Scientist: The target is a carrier domain-containing protein from Myxococcota: MDMARSRSELLATFRRTATEVAEKDFNNVAETMSISELGIDSLGMLEIIGSLERELKIQIPDESLAGIQTVKDLLNAVESRQGA

The starting antibody Fv, numbered sequentially along each chain, is: VH: QVQLVQSGAEVKKPGASVKVSCKGSGYTGSRDIFHWVRQAPGQRLEWIGEISRAFGMKKYNQKFKGRVTLTVDISASTAYMELSSLRSEDTAVYYCARVQIYNYRTATMDIWGQGTLVTVSS VL: DVVMTQSPLSLPVTPGEPASISCRSSQSLRSSRGYNYLNWYLQKPGQSPQLLIYGVSDRASGVPDRFSGSGSGTDFTLKISRVEAEDVGVYYCMQLNRESTTFGQGTKVEIK

Predicted structure:
């Protein structure tokens, strides 16, 4: 059964997934941090999003990606799709 | 149909700047990544950099560090590349291209603009 | 940076002959999820590059089935089973990774 994850679990999943995709340690990433400051490029972001969609069995619509600037923005988009 | 239409040819003196525009039509997807590629006469294609529409993230070839600025005007569906401190070896055709992600698994430059000739001469 | 090396750089062909172009990368192109972002483009005389093959082996829309791509890791091949006159131009392989996008030198295919 697909189970919604808590906010802290979503952040942990982002940290692990970003670390795997970027091959760089993101264990200390805070939600308030800018994604561009993390050194993650556009292709890396799309790869992270794809991994999150697969792991969480969700689909994030294109319009939800517009204006994402921080880790918090990305996690908000992910969280909004867990109950869909 | 999706098209990328670039601004017209430019003739510039060394030391000047050029700003090339790339207007998209027939598409408004937020997962677009716009790439800039140039080709000097008789040479291979050379990547300049990229900018994402959704994320505003930029990345560019270190060869151009400090001389290139990439921007996007979302409301006009237009990407821009500005190259400063022009030299004669910057004479090239400059292309914009769209990268699309298919099925979260494949990234490809599927649509290219027609190219913009920039000539740098004294 | 990943260096992409094409062979041959010039390929004169007779119409109807097969053609084969090699592309070698200085590093494996396999992503952490097992995918390769290796693409092939054709630049016909006086035109912008056009996508032929993406993801190593998938033909772009409208590309004839005489074009096929194969390979993995560091070694990739584009084949044209029967070259036609409209196939002349310069063929480029290209890779995308997180650091950069790089192209091969190009292979000029021309009618001899």
């Amino acid at each position: 059964m697909d189970m919604a994850r808590s906010r802290s679990e979503l952040l942990a999943t982002f940290r692990r997934t970003a670390t795997e995709v970027a091959e760089k340690d993101f264990n200390n990433v805070a939600e308030t941090m800018s994604i561009s400051e993390l050194g993650i490029d556009s292709l890396g972001m799309l790869e992270i999003i794809g991994s999150l969609e697969r792991e969480l069995k969700i689909q994030i619509p294109d319009e939800s990606l517009a204006g994402i600037q921080t880790v918090k923005d990305l996690l908000n988009a992910v969280e909004s799709r867990q109950g869909a | 149909q999706v098209q990328l239409v670039q601004s017209g040819a430019e003739v510039k003196k060394p030391g000047a700047s050029v700003k090339v525009s790339c207007k998209g039509s027939g598409y408004t997807g937020s997962r677009d990544i716009f790439h800039w590629v140039r080709q000097a006469p008789g040479q291979r294609l050379e990547w300049i950099g990229e900018i994402s529409r959704a994320f505003g993230m930029k990345k560019y070839n270190q060869k151009f560090k400090g001389r290139v600025t990439l921007t996007v005007d979302i409301s006009a569906s237009t990407a821009y590349m500005e190259l400063s401190s022009l030299r004669s070896e910057d004479t090239a055709v400059y292309y914009c291209a769209r990268v699309q992600i298919y099925n979260y698994r494949t990234a490809t430059m599927d649509i290219w603009g027609q190219g913009t000739l920039v000539t740098v001469s004294s | 940076d990943v260096v992409m090396t094409q062979s041959p750089l010039s390929l004169p062909v007779t119409p109807g002959e097969p053609a084969s172009i090699s592309c070698r990368s200085s590093q494996s192109l396999r992503s952490s999820r097992g995918y390769n972002y290796l693409n092939w483009y054709l630049q016909k005389p006086g035109q912008s590059p056009q996508l032929l093959i993406y993801g190593v082996s998938d033909r772009a829309s409208g590309v004839p089935d005489r074009f096929s791509g194969s390979g993995s890791g560091t070694d990739f091949t584009l084949k044209i089973s029967r070259v036609e006159a409209e196939d002349v131009g310069v063929y480029y392989c290209m890779q995308l990774n997180r650091e950069s996008t790089t192209f091969g030198q190009g292979t000029k295919v021309e009618i001899k």

Colleague: All structures and binding effects here are computed predictions, not experimental measurements.

Scientist: VH Arg31 forms salt bridges with target Glu53 and Asp62, hydrogen-bonds to the target's Ile60 backbone, and lies against its Leu46 and Leu65. VH Ile101 also meets Leu46. How would you classify VH R31M with I101M?

Colleague: Affinity-reducing, by prediction, so the start remains the running best. Both methionines touch target Leu46, and VH Met31 also reaches Ile49 and Leu65. Greasy contact probably cannot replace the lost charge pairs.

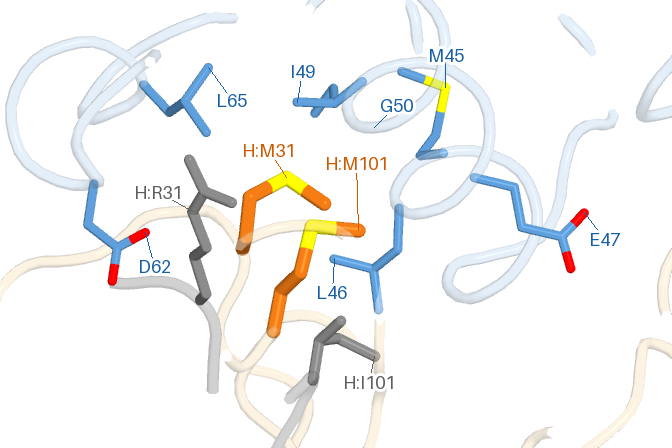
VH R31M and I101M near target Leu46, Ile49 and Leu65, with old side chains gray, new ones orange and target residues blue. The close-ups each come from a single predicted structure, whose polar contacts are dashed; the text counts only contacts that most of the models share.

Scientist: VH Ser30 hydrogen-bonds to the target's Asp62 backbone, and VH Phe55 covers its Met45, Leu46 and Ile49. Would you keep or drop VH S30E, R31Y, F55P and I101T?

Colleague: Drop them; predicted binding suffers badly. No reliable pose emerges, though losing the arginine while adding an acid near target Asp62 may hurt.

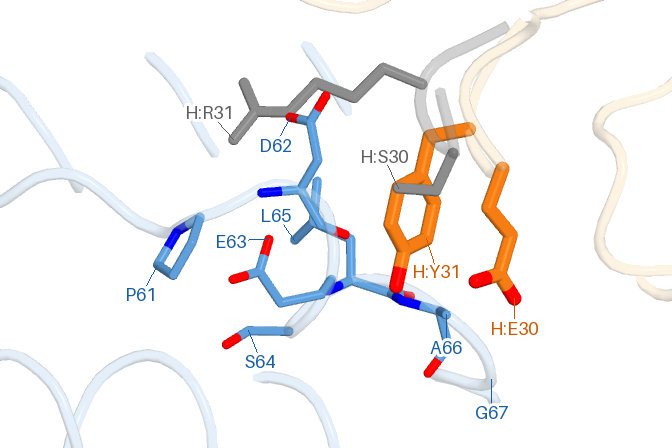
VH R31Y and S30E, overlaid on the earlier pose, near target Asp62, Glu63 and Leu65.

Scientist: VH Gly29 grazes target Asp62, while VH Met57 nestles among target Ile35, Ser36, Ile40, Asp41 and Met45. Briefly, what should VH G29T, S30D, R31G and M57V do?

Colleague: They are expected to diminish binding greatly. The binder cannot be placed confidently; shortening two well-connected side chains is a plausible cause.

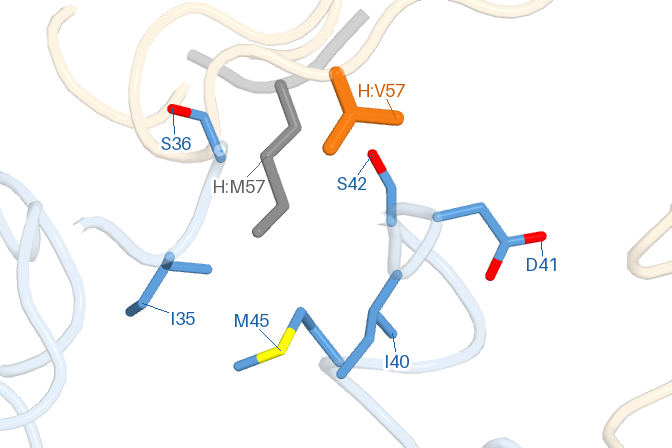
VH M57V beside target Ile35, Ser36 and Met45.

Scientist: VH Lys59 pairs with target Asp41. VL Tyr37 touches target Leu43 and hydrogen-bonds to Glu47, and VL Arg98 meets target Val21 and Ala22. Would VH K59E and I101F with VL Y37D and R98I strengthen the grip?

Colleague: No, the modelled grip weakens. VH Phe101 covers target Leu43, Leu46 and Glu47, and VL Ile98 meets Asp41, but neither new acid holds a contact. This acidic surface probably repels them.

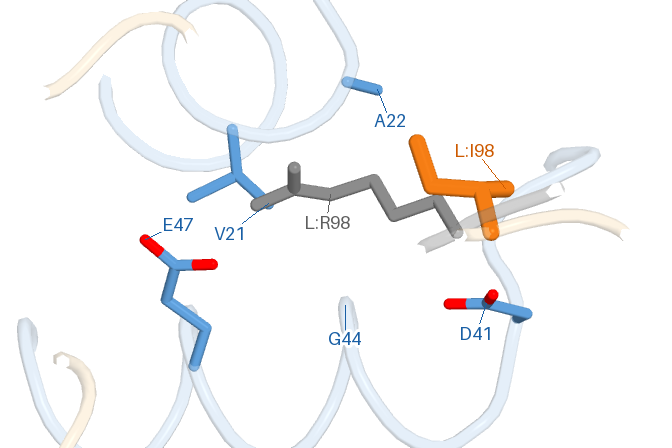
VL R98I near target Val21, Ala22 and Asp41.

Scientist: VH Ala107 rests on target Leu43, which VL Leu96 only brushes. Is the variant with VH R31L and A107S plus VL L96Y and R98V an upgrade or a downgrade?

Colleague: A predicted downgrade. VL Tyr96 settles against target Leu43, but VH Ser107 hardly reaches it, and VH Leu31 retains only target Leu46 and Leu65. Losing both arginines' polar bonds may outweigh any gain.

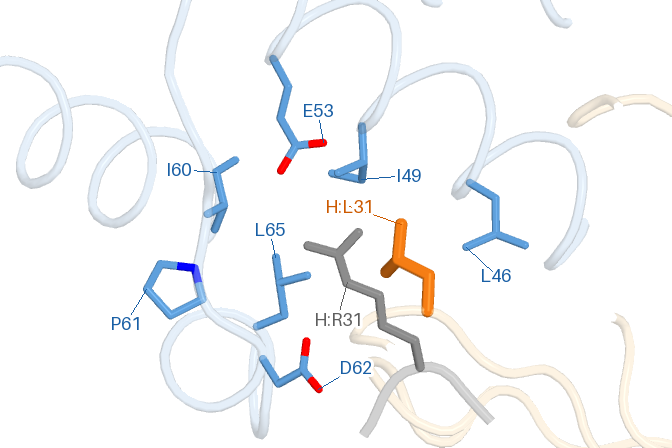
VH R31L near target Leu46, Glu53, Asp62 and Leu65.

Scientist: VH Ala54 sits against target Leu65. How do you classify VH R31S with A54T?

Colleague: Strongly affinity-reducing in the prediction, with no dependable pose. Serine cannot reproduce the arginine's salt bridges, although the threonine may share the blame.

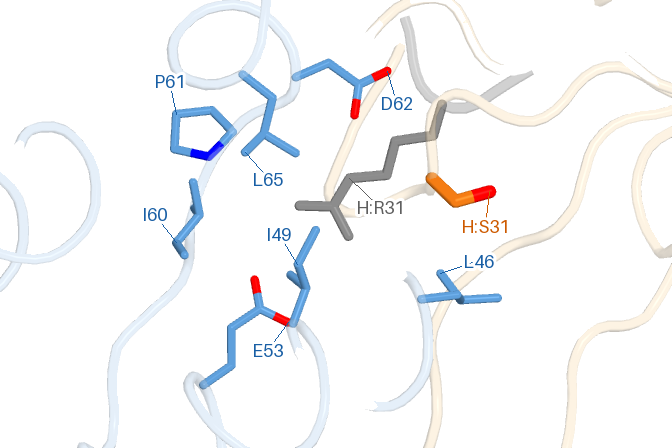
VH R31S near target Glu53, Ile60 and Asp62.

Scientist: VL Ser32 skims target Glu20 and Val21, and VL Arg33 skims Val21, Glu47 and Ser51. Keep or drop VL S32R with R33T?

Colleague: Either way; predicted binding hardly shifts, so the running best stands. VL Arg32 engages target Glu20 and Glu23, while VL Thr33 has no lasting contact and VL Arg98 loses its hydrogen bond to the Val21 backbone. These changes may cancel.

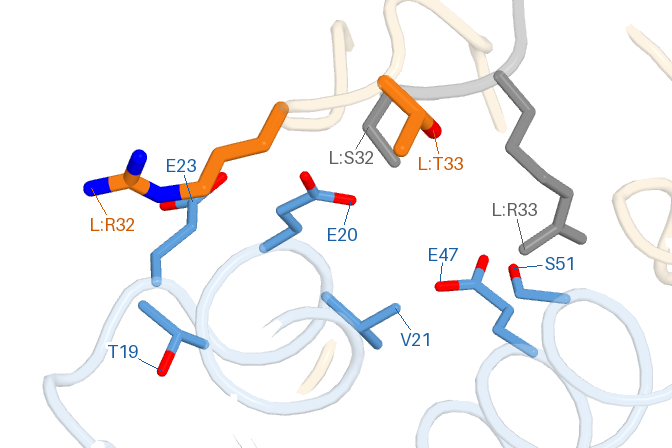
VL S32R and R33T near target Glu20, Val21 and Glu23.

Scientist: VH Ile33 touches target Ser42 and Leu46, and VH Ser52 hydrogen-bonds to that serine. VH Arg105 and VL Asn36 have no stable partners. What is expected of VH I33A, S52D and R105V with VL N36D?

Colleague: Sharply diminished binding is expected. Without a trustworthy pose the cause is unclear, but alanine could leave a gap over target Leu46.

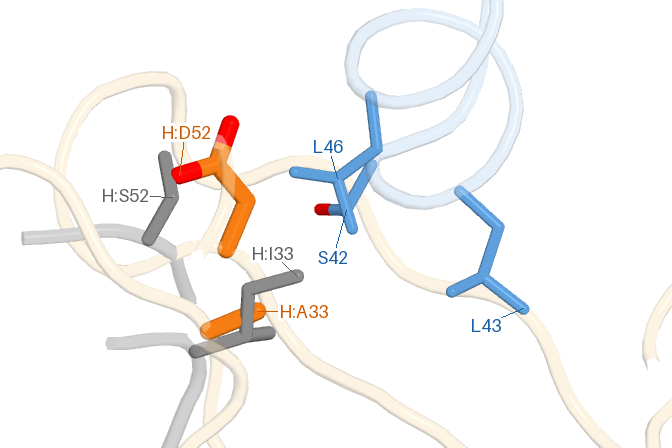
VH I33A and S52D beside target Ser42, Leu43 and Leu46.

Scientist: VH Glu50 lies near the like-charged target Asp41. Would VH I33L, E50H, A54F and F55I tighten the grip?

Colleague: No, the predicted grip is far weaker, and the pose is uncertain. Reshaping three hydrophobic contacts together may cost more than relieving repulsion gains.

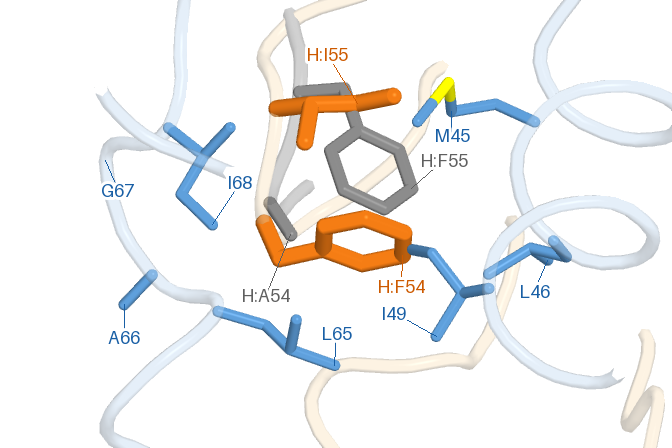
VH A54F and F55I near target Met45, Ile49 and Leu65.

Scientist: VH R31Y and VL L96H replace the salt-bridging arginine and the leucine brushing target Leu43. Upgrade or downgrade?

Colleague: A large predicted downgrade. No convincing complex forms in the model, which again suggests that VH Arg31 matters, though its edit is not isolated.

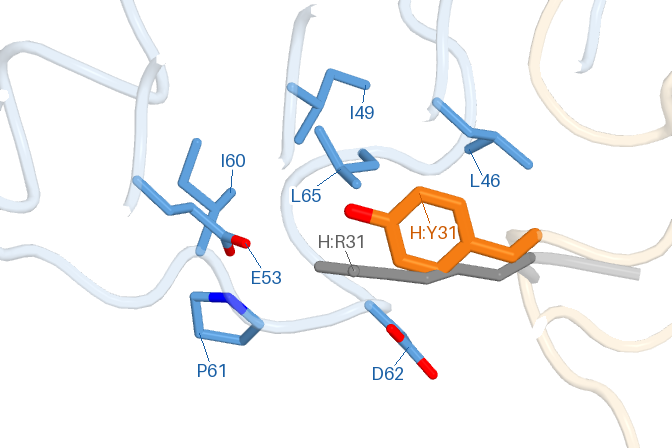
VH R31Y near target Leu46, Glu53 and Asp62.

Scientist: Classify VH S52D, A54L, I101L and N103P. The first three positions touch target Ser42, Leu65 and Leu46 respectively, while VH Asn103 has no regular partner.

Colleague: Affinity-enhancing, by prediction, and all four edits enter the running best. VH Asp52 both hydrogen-bonds to and presses against target Ser42, VH Leu54 spans target Asp62 and Leu65, and VH Leu101 spans target Leu46 and Glu47. Fuller packing probably helps, despite a few contacts lost nearby.

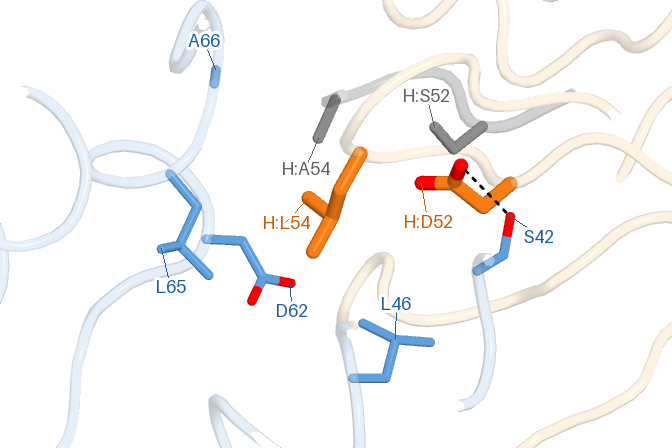
VH A54L and S52D near target Ser42, Asp62 and Leu65.

Scientist: In this running best, neither VL Gly34 nor VL Tyr37 consistently touches the target. Keep or drop VL G34K with Y37M?

Colleague: Either way; computed binding stays about level, and they are not carried forward. VL Lys34 just grazes target Glu20 and Glu47, and VL Met37 stays clear, so both seem peripheral. A new salt bridge from VL Arg33 to target Asp41 brings no evident benefit.

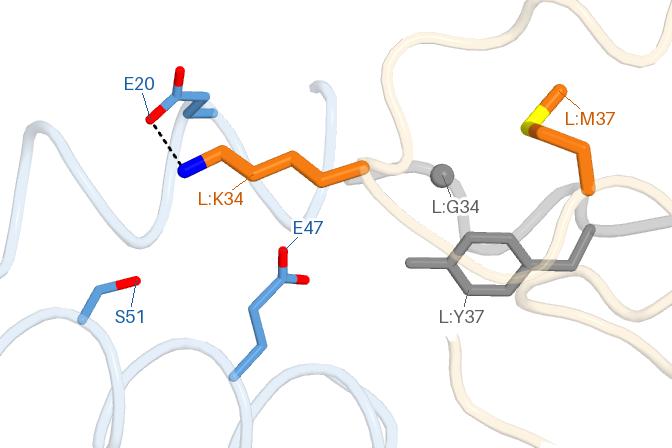
VL G34K and Y37M near target Glu20 and Glu47, with the old binder overlaid on the new pose.

Scientist: VH Ile33 now covers target Ser42, Leu43 and Leu46, VL Arg33 meets target Glu20, and VL Tyr35 meets Glu47. In short, what should VH I33L and E50Y with VL R33E and Y35F do?

Colleague: They are expected to diminish binding severely. VH Tyr50 hydrogen-bonds to the target's Ser42 backbone and VL Glu33 pairs with target Arg54, yet VH Leu33 barely makes contact, while VL Phe35 and VH Ala107 lose their packing. The new polar bonds apparently cannot compensate.

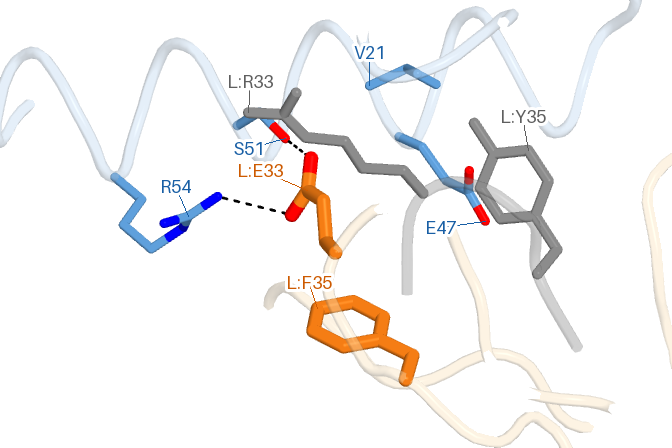
VL R33E and Y35F near target Glu47, Ser51 and Arg54, with the old binder overlaid on the new pose.

Scientist: VH Arg31 still bridges target Glu53 and Asp62, while VL Arg98 now only skims target Val21, Ala22 and Asp41. Would VH R31Y and L101N with VL R33S and R98I strengthen the grip?

Colleague: No, the modelled grip weakens greatly. The binder shifts, VH Tyr31 keeps only target Leu46, and VH Asn101 leaves that leucine. Losing both charge pairing and hydrophobic cover is the likely reason.

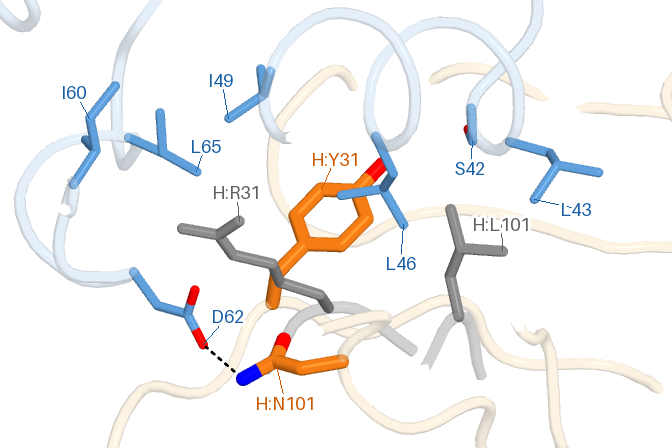
VH R31Y and L101N near target Leu43, Leu46 and Asp62.

Scientist: VH Phe55 lies on target Met45, Ile49 and Ile68, and VL Asn97 brushes target Asp41. Is VH G29L and F55E plus VL N97D and R98H an upgrade or a downgrade?

Colleague: A steep predicted downgrade. VL His98 meets target Leu43, but VH Glu55 finds no partner, the pose moves, and VH Arg31 loses target Leu46, Glu53 and Ile60. A carboxylate probably suits the phenylalanine's oily patch poorly.

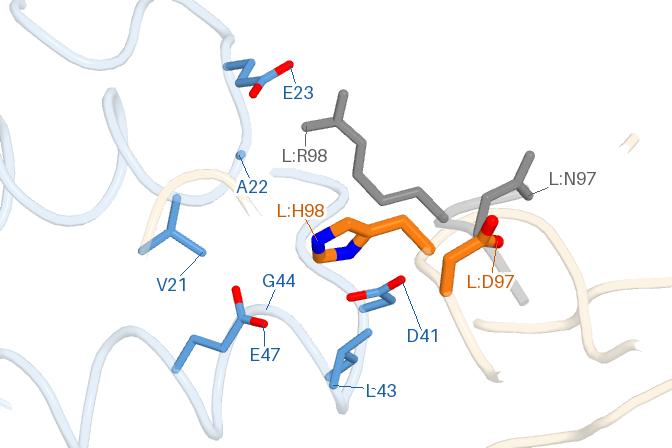
VL R98H and N97D near target Val21, Asp41 and Leu43.

Scientist: Classify VH R31T with VL R33K, Y35F and R98Q, which replace the partners of target Glu53, Asp62, Glu20 and Glu47.

Colleague: Predicted to be strongly affinity-reducing. VL Lys33 gains a salt bridge to target Glu20, and VH Thr31 touches target Leu46 and Asp62 without pairing charges. The new bridge seemingly cannot replace the two lost.

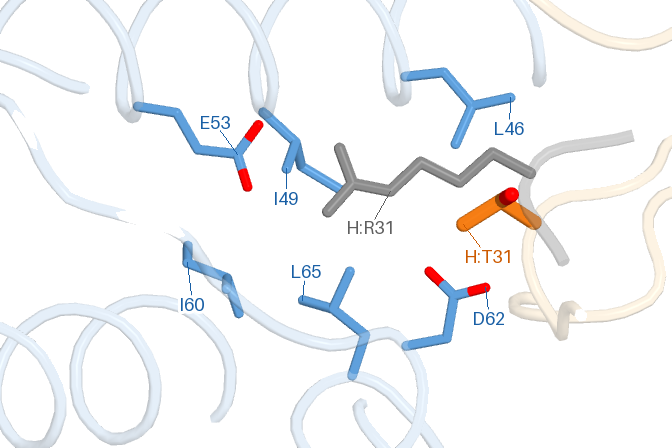
VH R31T near target Leu46, Glu53 and Asp62.

Scientist: VH Ser30 currently hydrogen-bonds to target Asp62 through both backbone and side chain, and VL Leu96 still barely reaches target Leu43. Keep or drop VH S30M with VL L96Y?

Colleague: Keep them; predicted binding improves, making this the running best. VH Met30 retains the backbone bond and packing, while VL Tyr96 lies against target Leu43. The larger ring may fill spare room, this time with VH Arg31 intact, but neither edit is tested alone.

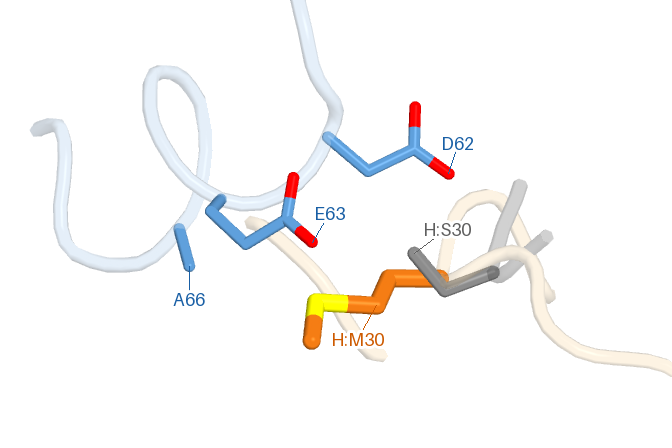
VH S30M near target Asp62, Glu63 and Ala66.

Scientist: VH Arg53 and Tyr102 make no persistent target contact. What is the expected effect of VH R53I with Y102V?

Colleague: They are expected to enhance binding, and both join the running best. VH Ile53 stays clear, VH Val102 scarcely touches target Glu47, and VH Leu101 regains a Glu47 contact lost in the previous variant. These contacts explain little; the loops may simply sit better.

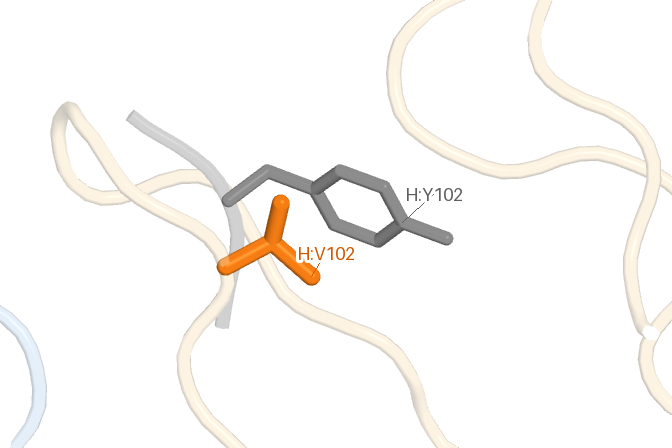
VH Y102V, with no target residue close enough to be drawn.

Scientist: Which design is best overall?

Colleague: This one, predicted to bind far better than the start. It carries VH S30M, S52D, R53I, A54L, I101L, Y102V and N103P, plus VL L96Y: VH: QVQLVQSGAEVKKPGASVKVSCKGSGYTGMRDIFHWVRQAPGQRLEWIGEIDILFGMKKYNQKFKGRVTLTVDISASTAYMELSSLRSEDTAVYYCARVQLVPYRTATMDIWGQGTLVTVSS VL: DVVMTQSPLSLPVTPGEPASISCRSSQSLRSSRGYNYLNWYLQKPGQSPQLLIYGVSDRASGVPDRFSGSGSGTDFTLKISRVEAEDVGVYYCMQYNRESTTFGQGTKVEIK

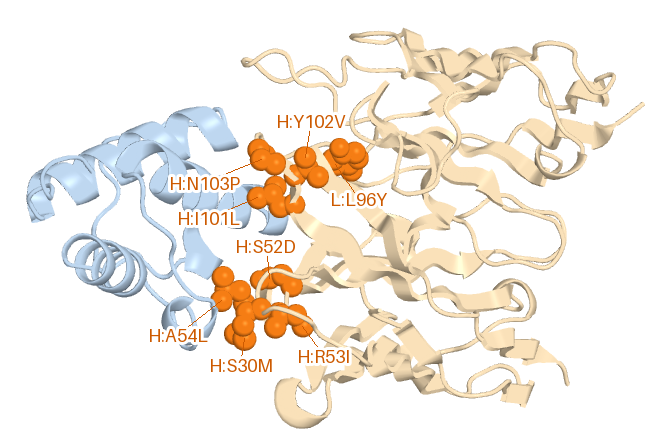
The final complex, with the target pale blue, the binder pale orange and side chains changed from the start as orange spheres.

Scientist: What does this target want from a binder?

Colleague: The predictions favor hydrophobic cover for its helices, flanked by positive charge. VH Ile33, Leu101 and Ala107 and VL Tyr96 cover the target's Leu43 and Leu46 patch. VH Phe55 and Met57 cover target Ile35 and Met45, and VH Leu54 meets target Leu65. VH Asp52 hydrogen-bonds to target Ser42, as the VH Met30 backbone does to target Asp62.

Around these, VH Arg31 pairs with target Glu53 and Asp62, VH Lys59 and Arg105 with target Asp41, VL Arg33 with target Glu47, and VL Arg98 with target Glu23.

Above all, the predictions favor keeping VH Arg31: every variant replacing it fares worse, though always alongside other edits. With the same caveat, they disfavor changing VH Ile33 or Phe55, or putting an acid in place of VH Lys59.